Interviewer: The target is a DUF4352 domain-containing protein from Streptomyces, possibly just one domain of it: MLIGVTAGSGSDKAAPTATATMTVTSAQTPIATPGADEVSVPAAPSPKPFAFGDTWKLSNVDPAKPFEGNLTVLSYEQGFTSVGKASEEAGAPGYVWAYTELRMCGEKGSYTDNTSSWTLYYSDGSRISPSSSTYSDFPKPEFPFEVTVTAGKCARGKLVFPVPGDKRPESVLYKPEGLDEPREWSVPKA

The starting design is a 91-residue minibinder: MKVTRQFGGFQIEFDLDDEDERKVFEKMRDFRREHGDELRREYRRLRALGYTNDEILDAFIEALREDSGIPDDEFDAALDKMKITPLSRNR

Predicted structure:
Amino acid sequence: MLIGVTAGSGSDKAAPTATATMTVTSAQTPIATPGADEVSVPAAPSPKPFAFGDTWKLSNVDPAKPFEGNLTVLSYEQGFTSVGKASEEAGAPGYVWAYTELRMCGEKGSYTDNTSSWTLYYSDGSRISPSSSTYSDFPKPEFPFEVTVTAGKCARGKLVFPVPGDKRPESVLYKPEGLDEPREWSVPKA
Amino acid sequence: MKVTRQFGGFQIEFDLDDEDERKVFEKMRDFRREHGDELRREYRRLRALGYTNDEILDAFIEALREDSGIPDDEFDAALDKMKITPLSRNR
Repeated sequence: MLIGVTAGSGSDKAAPTATATMTVTSAQTPIATPGADEVSVPAAPSPKPFAFGDTWKLSNVDPAKPFEGNLTVLSYEQGFTSVGKASEEAGAPGYVWAYTELRMCGEKGSYTDNTSSWTLYYSDGSRISPSSSTYSDFPKPEFPFEVTVTAGKCARGKLVFPVPGDKRPESVLYKPEGLDEPREWSVPKA
Repeated sequence: MKVTRQFGGFQIEFDLDDEDERKVFEKMRDFRREHGDELRREYRRLRALGYTNDEILDAFIEALREDSGIPDDEFDAALDKMKITPLSRNR
């Protein structure tokens, strides 16, 4: 049986049913219109990556909830041991656990962060998301899946990723909903 | 040993030293691995249709029950012990 059970929509409702009917539909993509010649406009300069320890001012990520605060990536380590296996989390052999240590502080208002806004960026263009599972033997303090910071308060902790054991990420990226460009901290060379 | 997973608008904690909880954790992990992209699409679809996070979790739990092959009494025992906590981004 597969999640997204195919339609048998003749079923009558006799009791609450947990079965969801799914229809797999190939949406027809619109044919791309050839664009007019692009004017030769100088591209805006790309922001330079921050170094670890550099603090970025975070504001107005959600226009409905004004917030001012700051965000710092403090460290990166890989190779720690857990009863949980990074290769099982990643679905690939040769993966190890890694963490980046983060600090997020509020100055005005409140802000709720979710770990899905963080990724590791690799020189080959690949990106790795945080572990969706945290084991109780992971290094402390933990950066929680979700954290709310308010004025005068900070959250600091280790966010864990399953990473290839033979590679090191180029940078840590932060891109929550509402932010137009990711913010980037360069990972120091080993 | 405890493990915590983020799923949809919830955080779910399992005690892996408990056999019932461990079985459900392993089936959920396997289910997510095989169907993760479809689960994310279905979650977004149901939210757009106005279903609450509670209703979506209930539907997922029943789908997992059916797929797992775990007898209902053991599955219910695991559910009674698992710690399921809503996340504040849960809208």

Where do they meet?

Designer: The binder's first strand pairs with the target's backbone at Ser132, Thr134 and Ser136. Its first helix faces target Glu88 and Glu89, its second strand touches target Phe145, and its tail lies against target Glu146. All structures and outcomes here are computed, not measured. Each design is built on and compared with the best so far, called the reference.

Interviewer: What do Q11E, F31L and S88R do?

Designer: Predicted binding is about the same. Binder Glu11 still rests on target Phe145, and position 31 has no lasting contact either way. Binder Arg88 loses serine's side-chain hydrogen bond to target Glu146 but keeps the backbone one, suggesting the hydroxyl is dispensable.

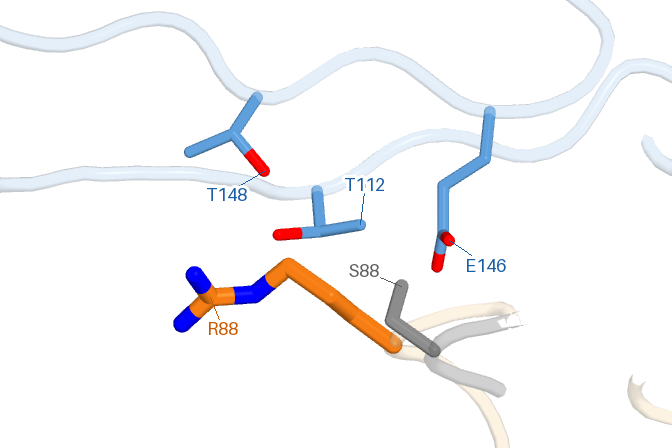
S88R beside target Thr112, Glu146 and Thr148, with the old side chain gray, the new one orange and target residues blue. These views use one predicted model apiece and draw its polar contacts as dashes; the text counts only contacts that most of the models share.

Interviewer: And R33D, E42D and L87R?

Designer: That design is predicted to bind worse. Binder Arg33 donated a hydrogen bond to the backbone of target Glu88, which aspartate cannot replace. Binder Arg87 moves from target Glu146 to Phe145, while Asp42 only grazes the target's N-terminus.

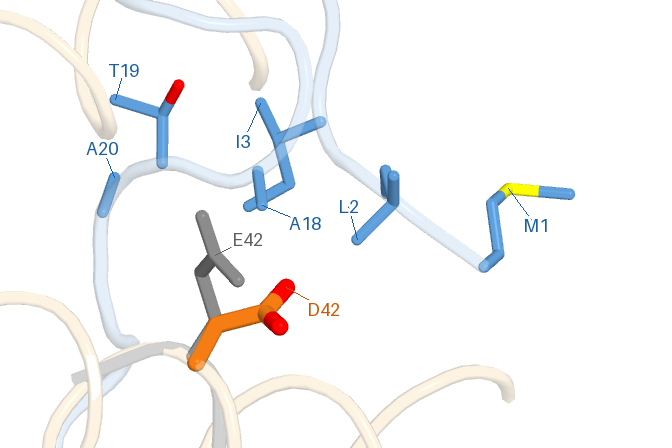
E42D near target Met1, Leu2 and Ile3, with the old binder laid onto the new pose.

Interviewer: How about R29Y, D67W and L87H?

Designer: This is also predicted to bind worse. Binder Tyr29 trades a salt bridge with target Glu88 for packing and a bond to its backbone, so the charge may matter. Binder His87 touches target Phe145 and Glu146, and Trp67, on the second helix, finds no stable partner.

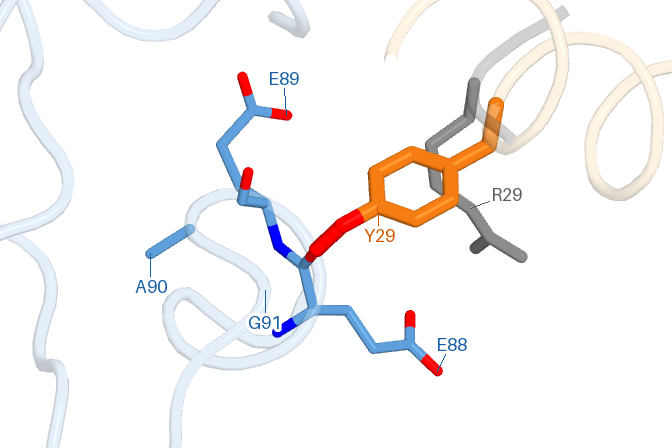
R29Y beside target Glu88, Glu89, Ala90 and Gly91.

Interviewer: What happens with T4M, F25V and S88Y?

Designer: Predicted binding is worse. Binder Met4 keeps the strand pairing but leaves target Phe145, and Val25 loses a faint touch on target Tyr135. Binder Tyr88 replaces a side-chain hydrogen bond to target Glu146 with packing. Any of these could contribute.

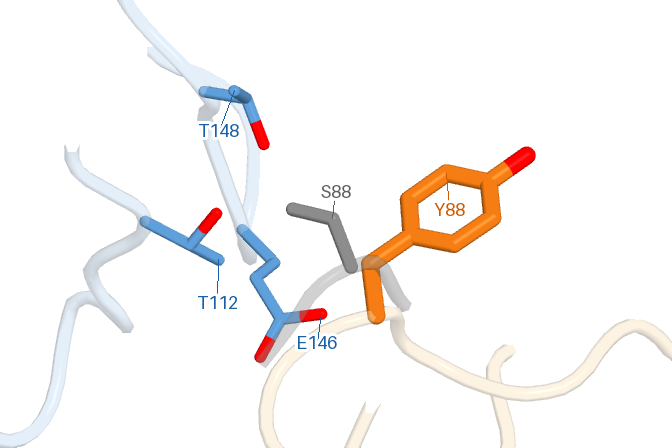
S88Y near target Thr112, Glu146 and Thr148.

Interviewer: And K2R, F31D and L87V?

Designer: The design is predicted to bind about as well as the reference. Binder Arg2 still pairs with target Ser136, Val87 preserves leucine's packing on target Glu146, and Asp31 stays off the interface. Binder Gln6 loses its bond to target Asn114 without evident net cost.

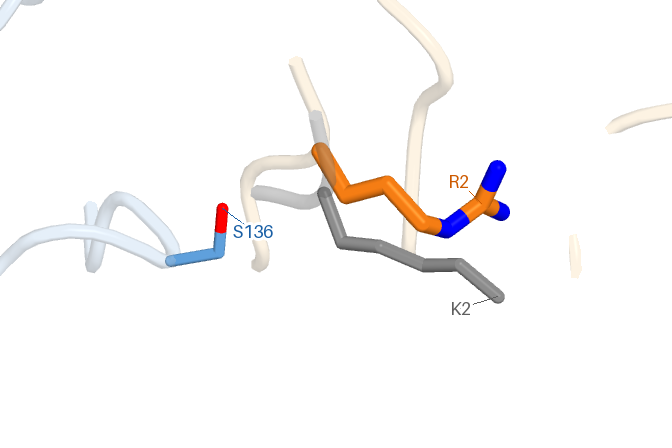
K2R beside target Ser136.

Interviewer: What about Q11F, A59L and E62D?

Designer: It is predicted to bind worse. Binder Phe11 spreads across target Phe145 and Glu146, and binder Arg89 loses its backbone bond to that glutamate, perhaps because the ring crowds the tail. On the second helix, Leu59 and Asp62 give up only glancing contact with target Ala18.

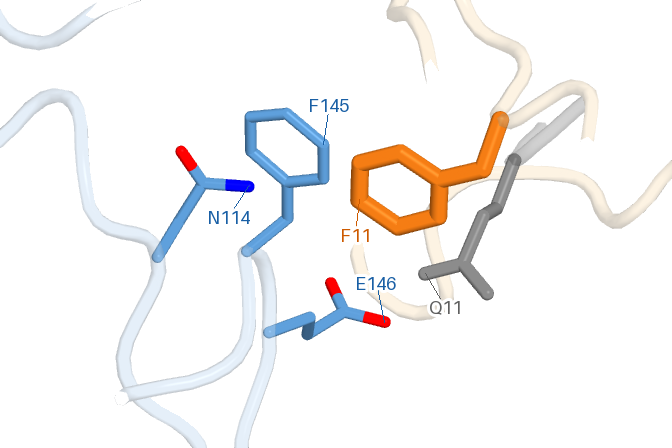
Q11F near target Asn114, Phe145 and Glu146.

Interviewer: How do K2R, Q6R and S88N fare?

Designer: Predicted binding is essentially unchanged. Binder Arg6 keeps glutamine's contacts and adds a hydrogen bond to target Thr115. Binder Arg2 and Asn88 retain their backbone bonds to target Ser136 and Glu146, which may explain the tolerance.

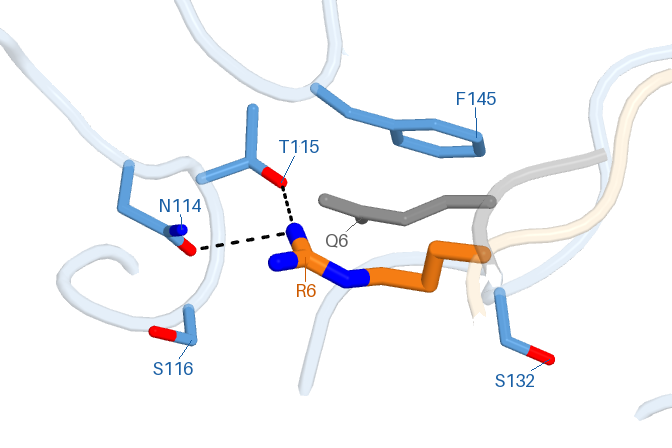
Q6R among target Asn114, Thr115, Ser132 and Phe145.

Interviewer: And Q11D, R29K and E42A?

Designer: This combination is predicted to bind worse. The changed positions don't show why: binder Asp11 still meets target Phe145, Lys29 still bridges to target Glu88, and position 42 stays unengaged. Elsewhere, binder Gln6 and Leu16 lose target Asn114 and Tyr135, respectively.

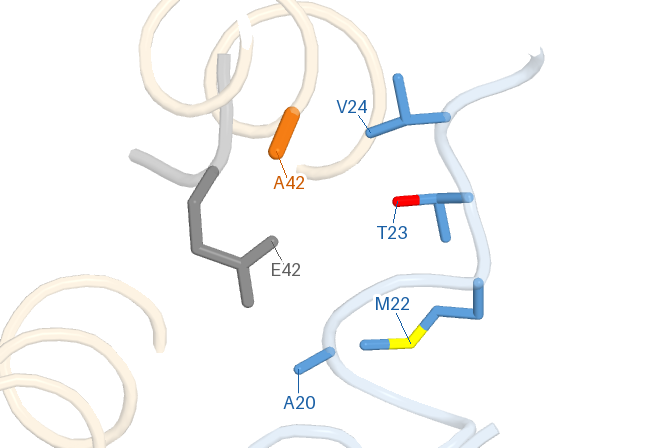
E42A with target Ala20, Met22, Thr23 and Val24.

Interviewer: What of Q11D, R29Y and L87A?

Designer: That design is predicted to bind far worse. No reliable arrangement of the complex emerges, so there are no new contacts to read. Removing the charge facing target Glu88 while shortening the side chains on target Phae145 and Glu146 may weaken too much at once.

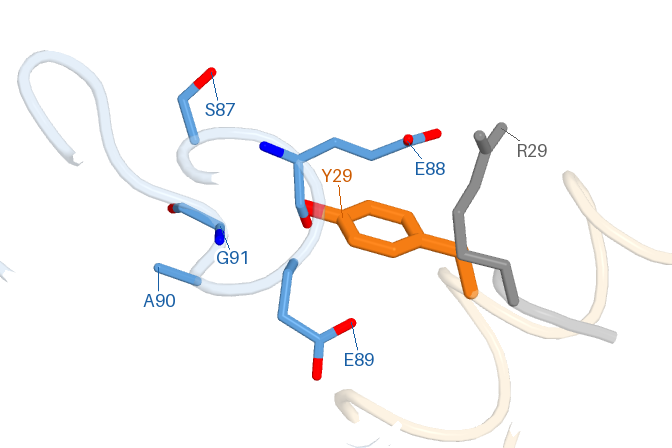
R29Y with target Ser87, Glu88, Glu89 and Ala90.

Interviewer: How about V3L, Q6E and F25Y?

Designer: The prediction is worse binding. Binder Glu6 loses the bond to target Asn114, possibly because glutamate lacks glutamine's donor group. Binder Leu3 reaches target Ser133 as well as Tyr135, Tyr25 only brushes that area, and binder Met1 slips off target Ser136 and Asp137.

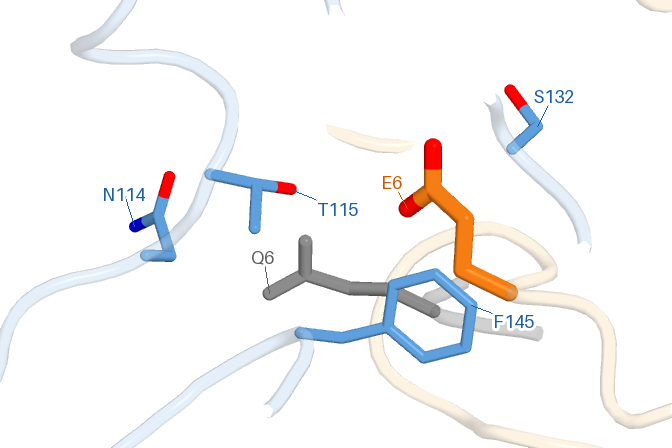
Q6E among target Asn114, Thr115, Ser132 and Phe145.

Interviewer: And Q11E, R44K and A59L?

Designer: This design is predicted to bind better, and it replaces the start as the reference. On the binder's first helix, Lys44 forms a salt bridge with target Glu177, where arginine had no lasting contact. Binder Glu11 stays on target Phe145, and Leu59 is off the interface. Both appeared earlier in designs with no gain, which points to Lys44 without isolating it.

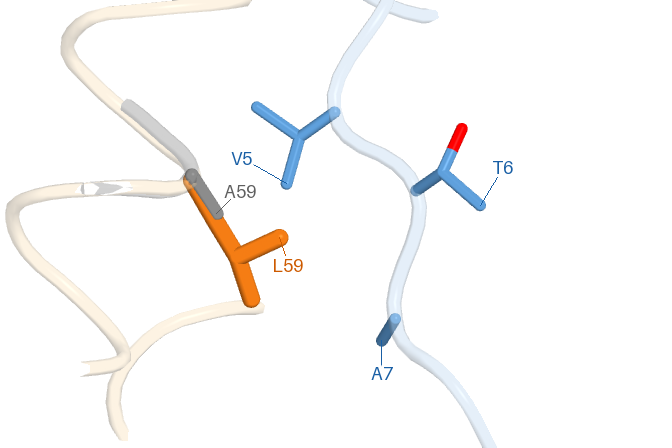
A59L with target Val5, Thr6 and Ala7, the old binder laid onto the new pose.

Interviewer: What do A48F, Y51L and F60V do?

Designer: They make predicted binding worse. None of these positions held the target before, and only Val60 does now, at target Ile3. The binder shifts and loses its bridge from Lys44 to target Glu177, perhaps an indirect effect of repacking its helices.

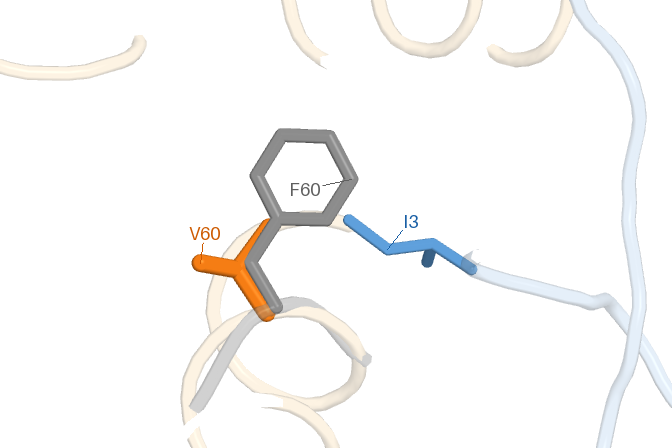
F60V beside target Ile3, with the old binder laid onto the new pose.

Interviewer: And M1L, R5I and R32D?

Designer: The result is predicted to bind better and becomes the reference. Binder Ile5 gives up arginine's polar contacts with target Glu89 and Ser133 but stays against Ser132, and its branched shape suits a strand. Binder Asp32 hydrogen-bonds to that same serine, which arginine only grazed. Binder Leu1 keeps just methionine's contact with target Val83, and the unchanged Phe25 settles onto target Ser133 and Tyr135. Shedding long arginines may allow a closer fit, though no change can be credited alone.

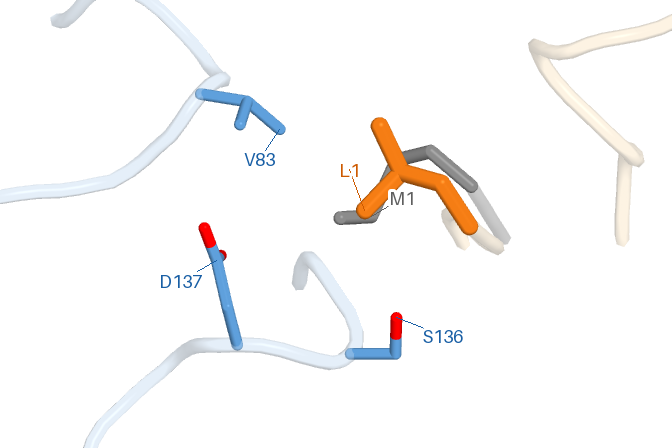
M1L near target Val83, Ser136 and Asp137.

Interviewer: What happens with L1S, F25L and R29K?

Designer: Predicted binding is far worse. Binder Leu25 loses the ring's packing on target Ser133 and Tyr135, and small, polar Ser1 scarcely reaches target Val83. Binder Lys29 moves its salt bridge from target Glu88 to Glu89. Lost nonpolar packing is a plausible cause.

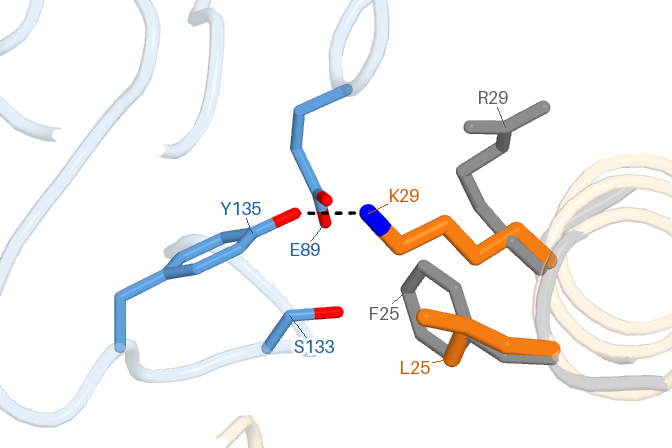
R29K and F25L near target Glu89, Ser133 and Tyr135, with the old binder laid onto the new pose.

Interviewer: How do K2N, I5L and F25N fare?

Designer: This too is predicted to bind far worse. Binder Asn2 still pairs with target Ser136, though with less hydrogen bonding, and Leu5 touches target Ser132 and Ser133. Binder Asn25 loses contact altogether, again suggesting that the aromatic ring matters.

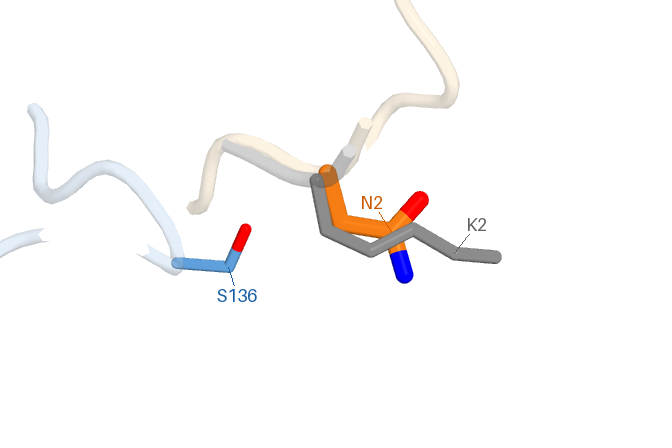
K2N beside target Ser136.

Interviewer: What about V3P, F25V and D32N?

Designer: It is predicted to bind far worse. Binder Pro3 still touches target Tyr135, but neighboring Lys2 loses its bonds to target Ser136, consistent with proline distorting the strand. Binder Val25 loses the ring's contacts, while Asn32 keeps the hydrogen bond to target Ser132.

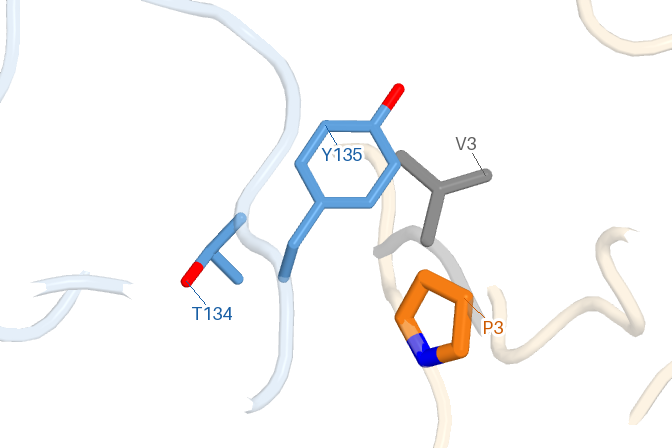
V3P beside target Thr134 and Tyr135, with the old binder laid onto the new pose.

Interviewer: Which design is best overall?

Designer: The one carrying M1L, R5I, Q11E, R32D, R44K and A59L, which is predicted to bind far better than the start, with a confidently modelled interface: LKVTIQFGGFEIEFDLDDEDERKVFEKMRDFDREHGDELRREYKRLRALGYTNDEILDLFIEALREDSGIPDDEFDAALDKMKITPLSRNR

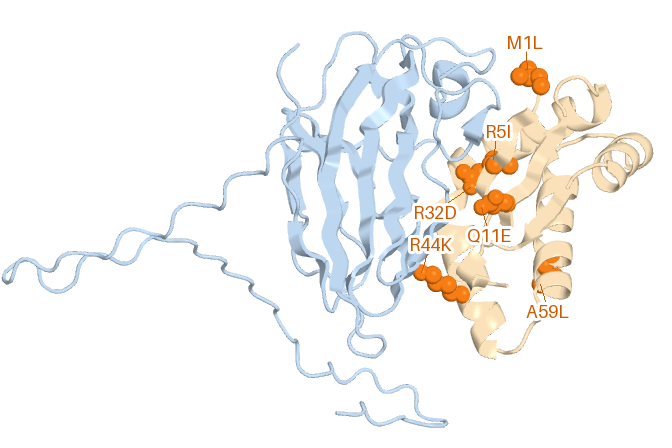
The whole final complex, with the target pale blue, the binder pale orange and side chains that differ from the start as orange spheres.

Interviewer: So what does this target want from a binder?

Designer: The predictions favor a regular strand, with binder Lys2, Thr4 and Gln6 pairing along target Ser136, Thr134 and Ser132. Around it they favor nonpolar packing: binder Leu1 on target Val83, Ile5 on target Ser132, and Val3, Leu16 and Phe25 on target Tyr135. Position 6 suits a hydrogen-bond donor toward target Asn114 and Thr115, and position 11 suits glutamate or glutamine against target Phe145.

On the binder's first helix, they favor Arg29 and Arg33 at target Glu88, a short acceptor such as Asp32 at target Ser132, and Lys44 at target Glu177. The tail holds target Glu146 through backbone bonds from positions 88 and 89, the charge of Arg89, and leucine or valine at 87.

They disfavor proline in the pairing strand and replacing binder Phe25 or Arg29, even with similar residues. Changes away from the interface are not automatically safe either. Because the changes come in groups, each single-position preference remains an inference.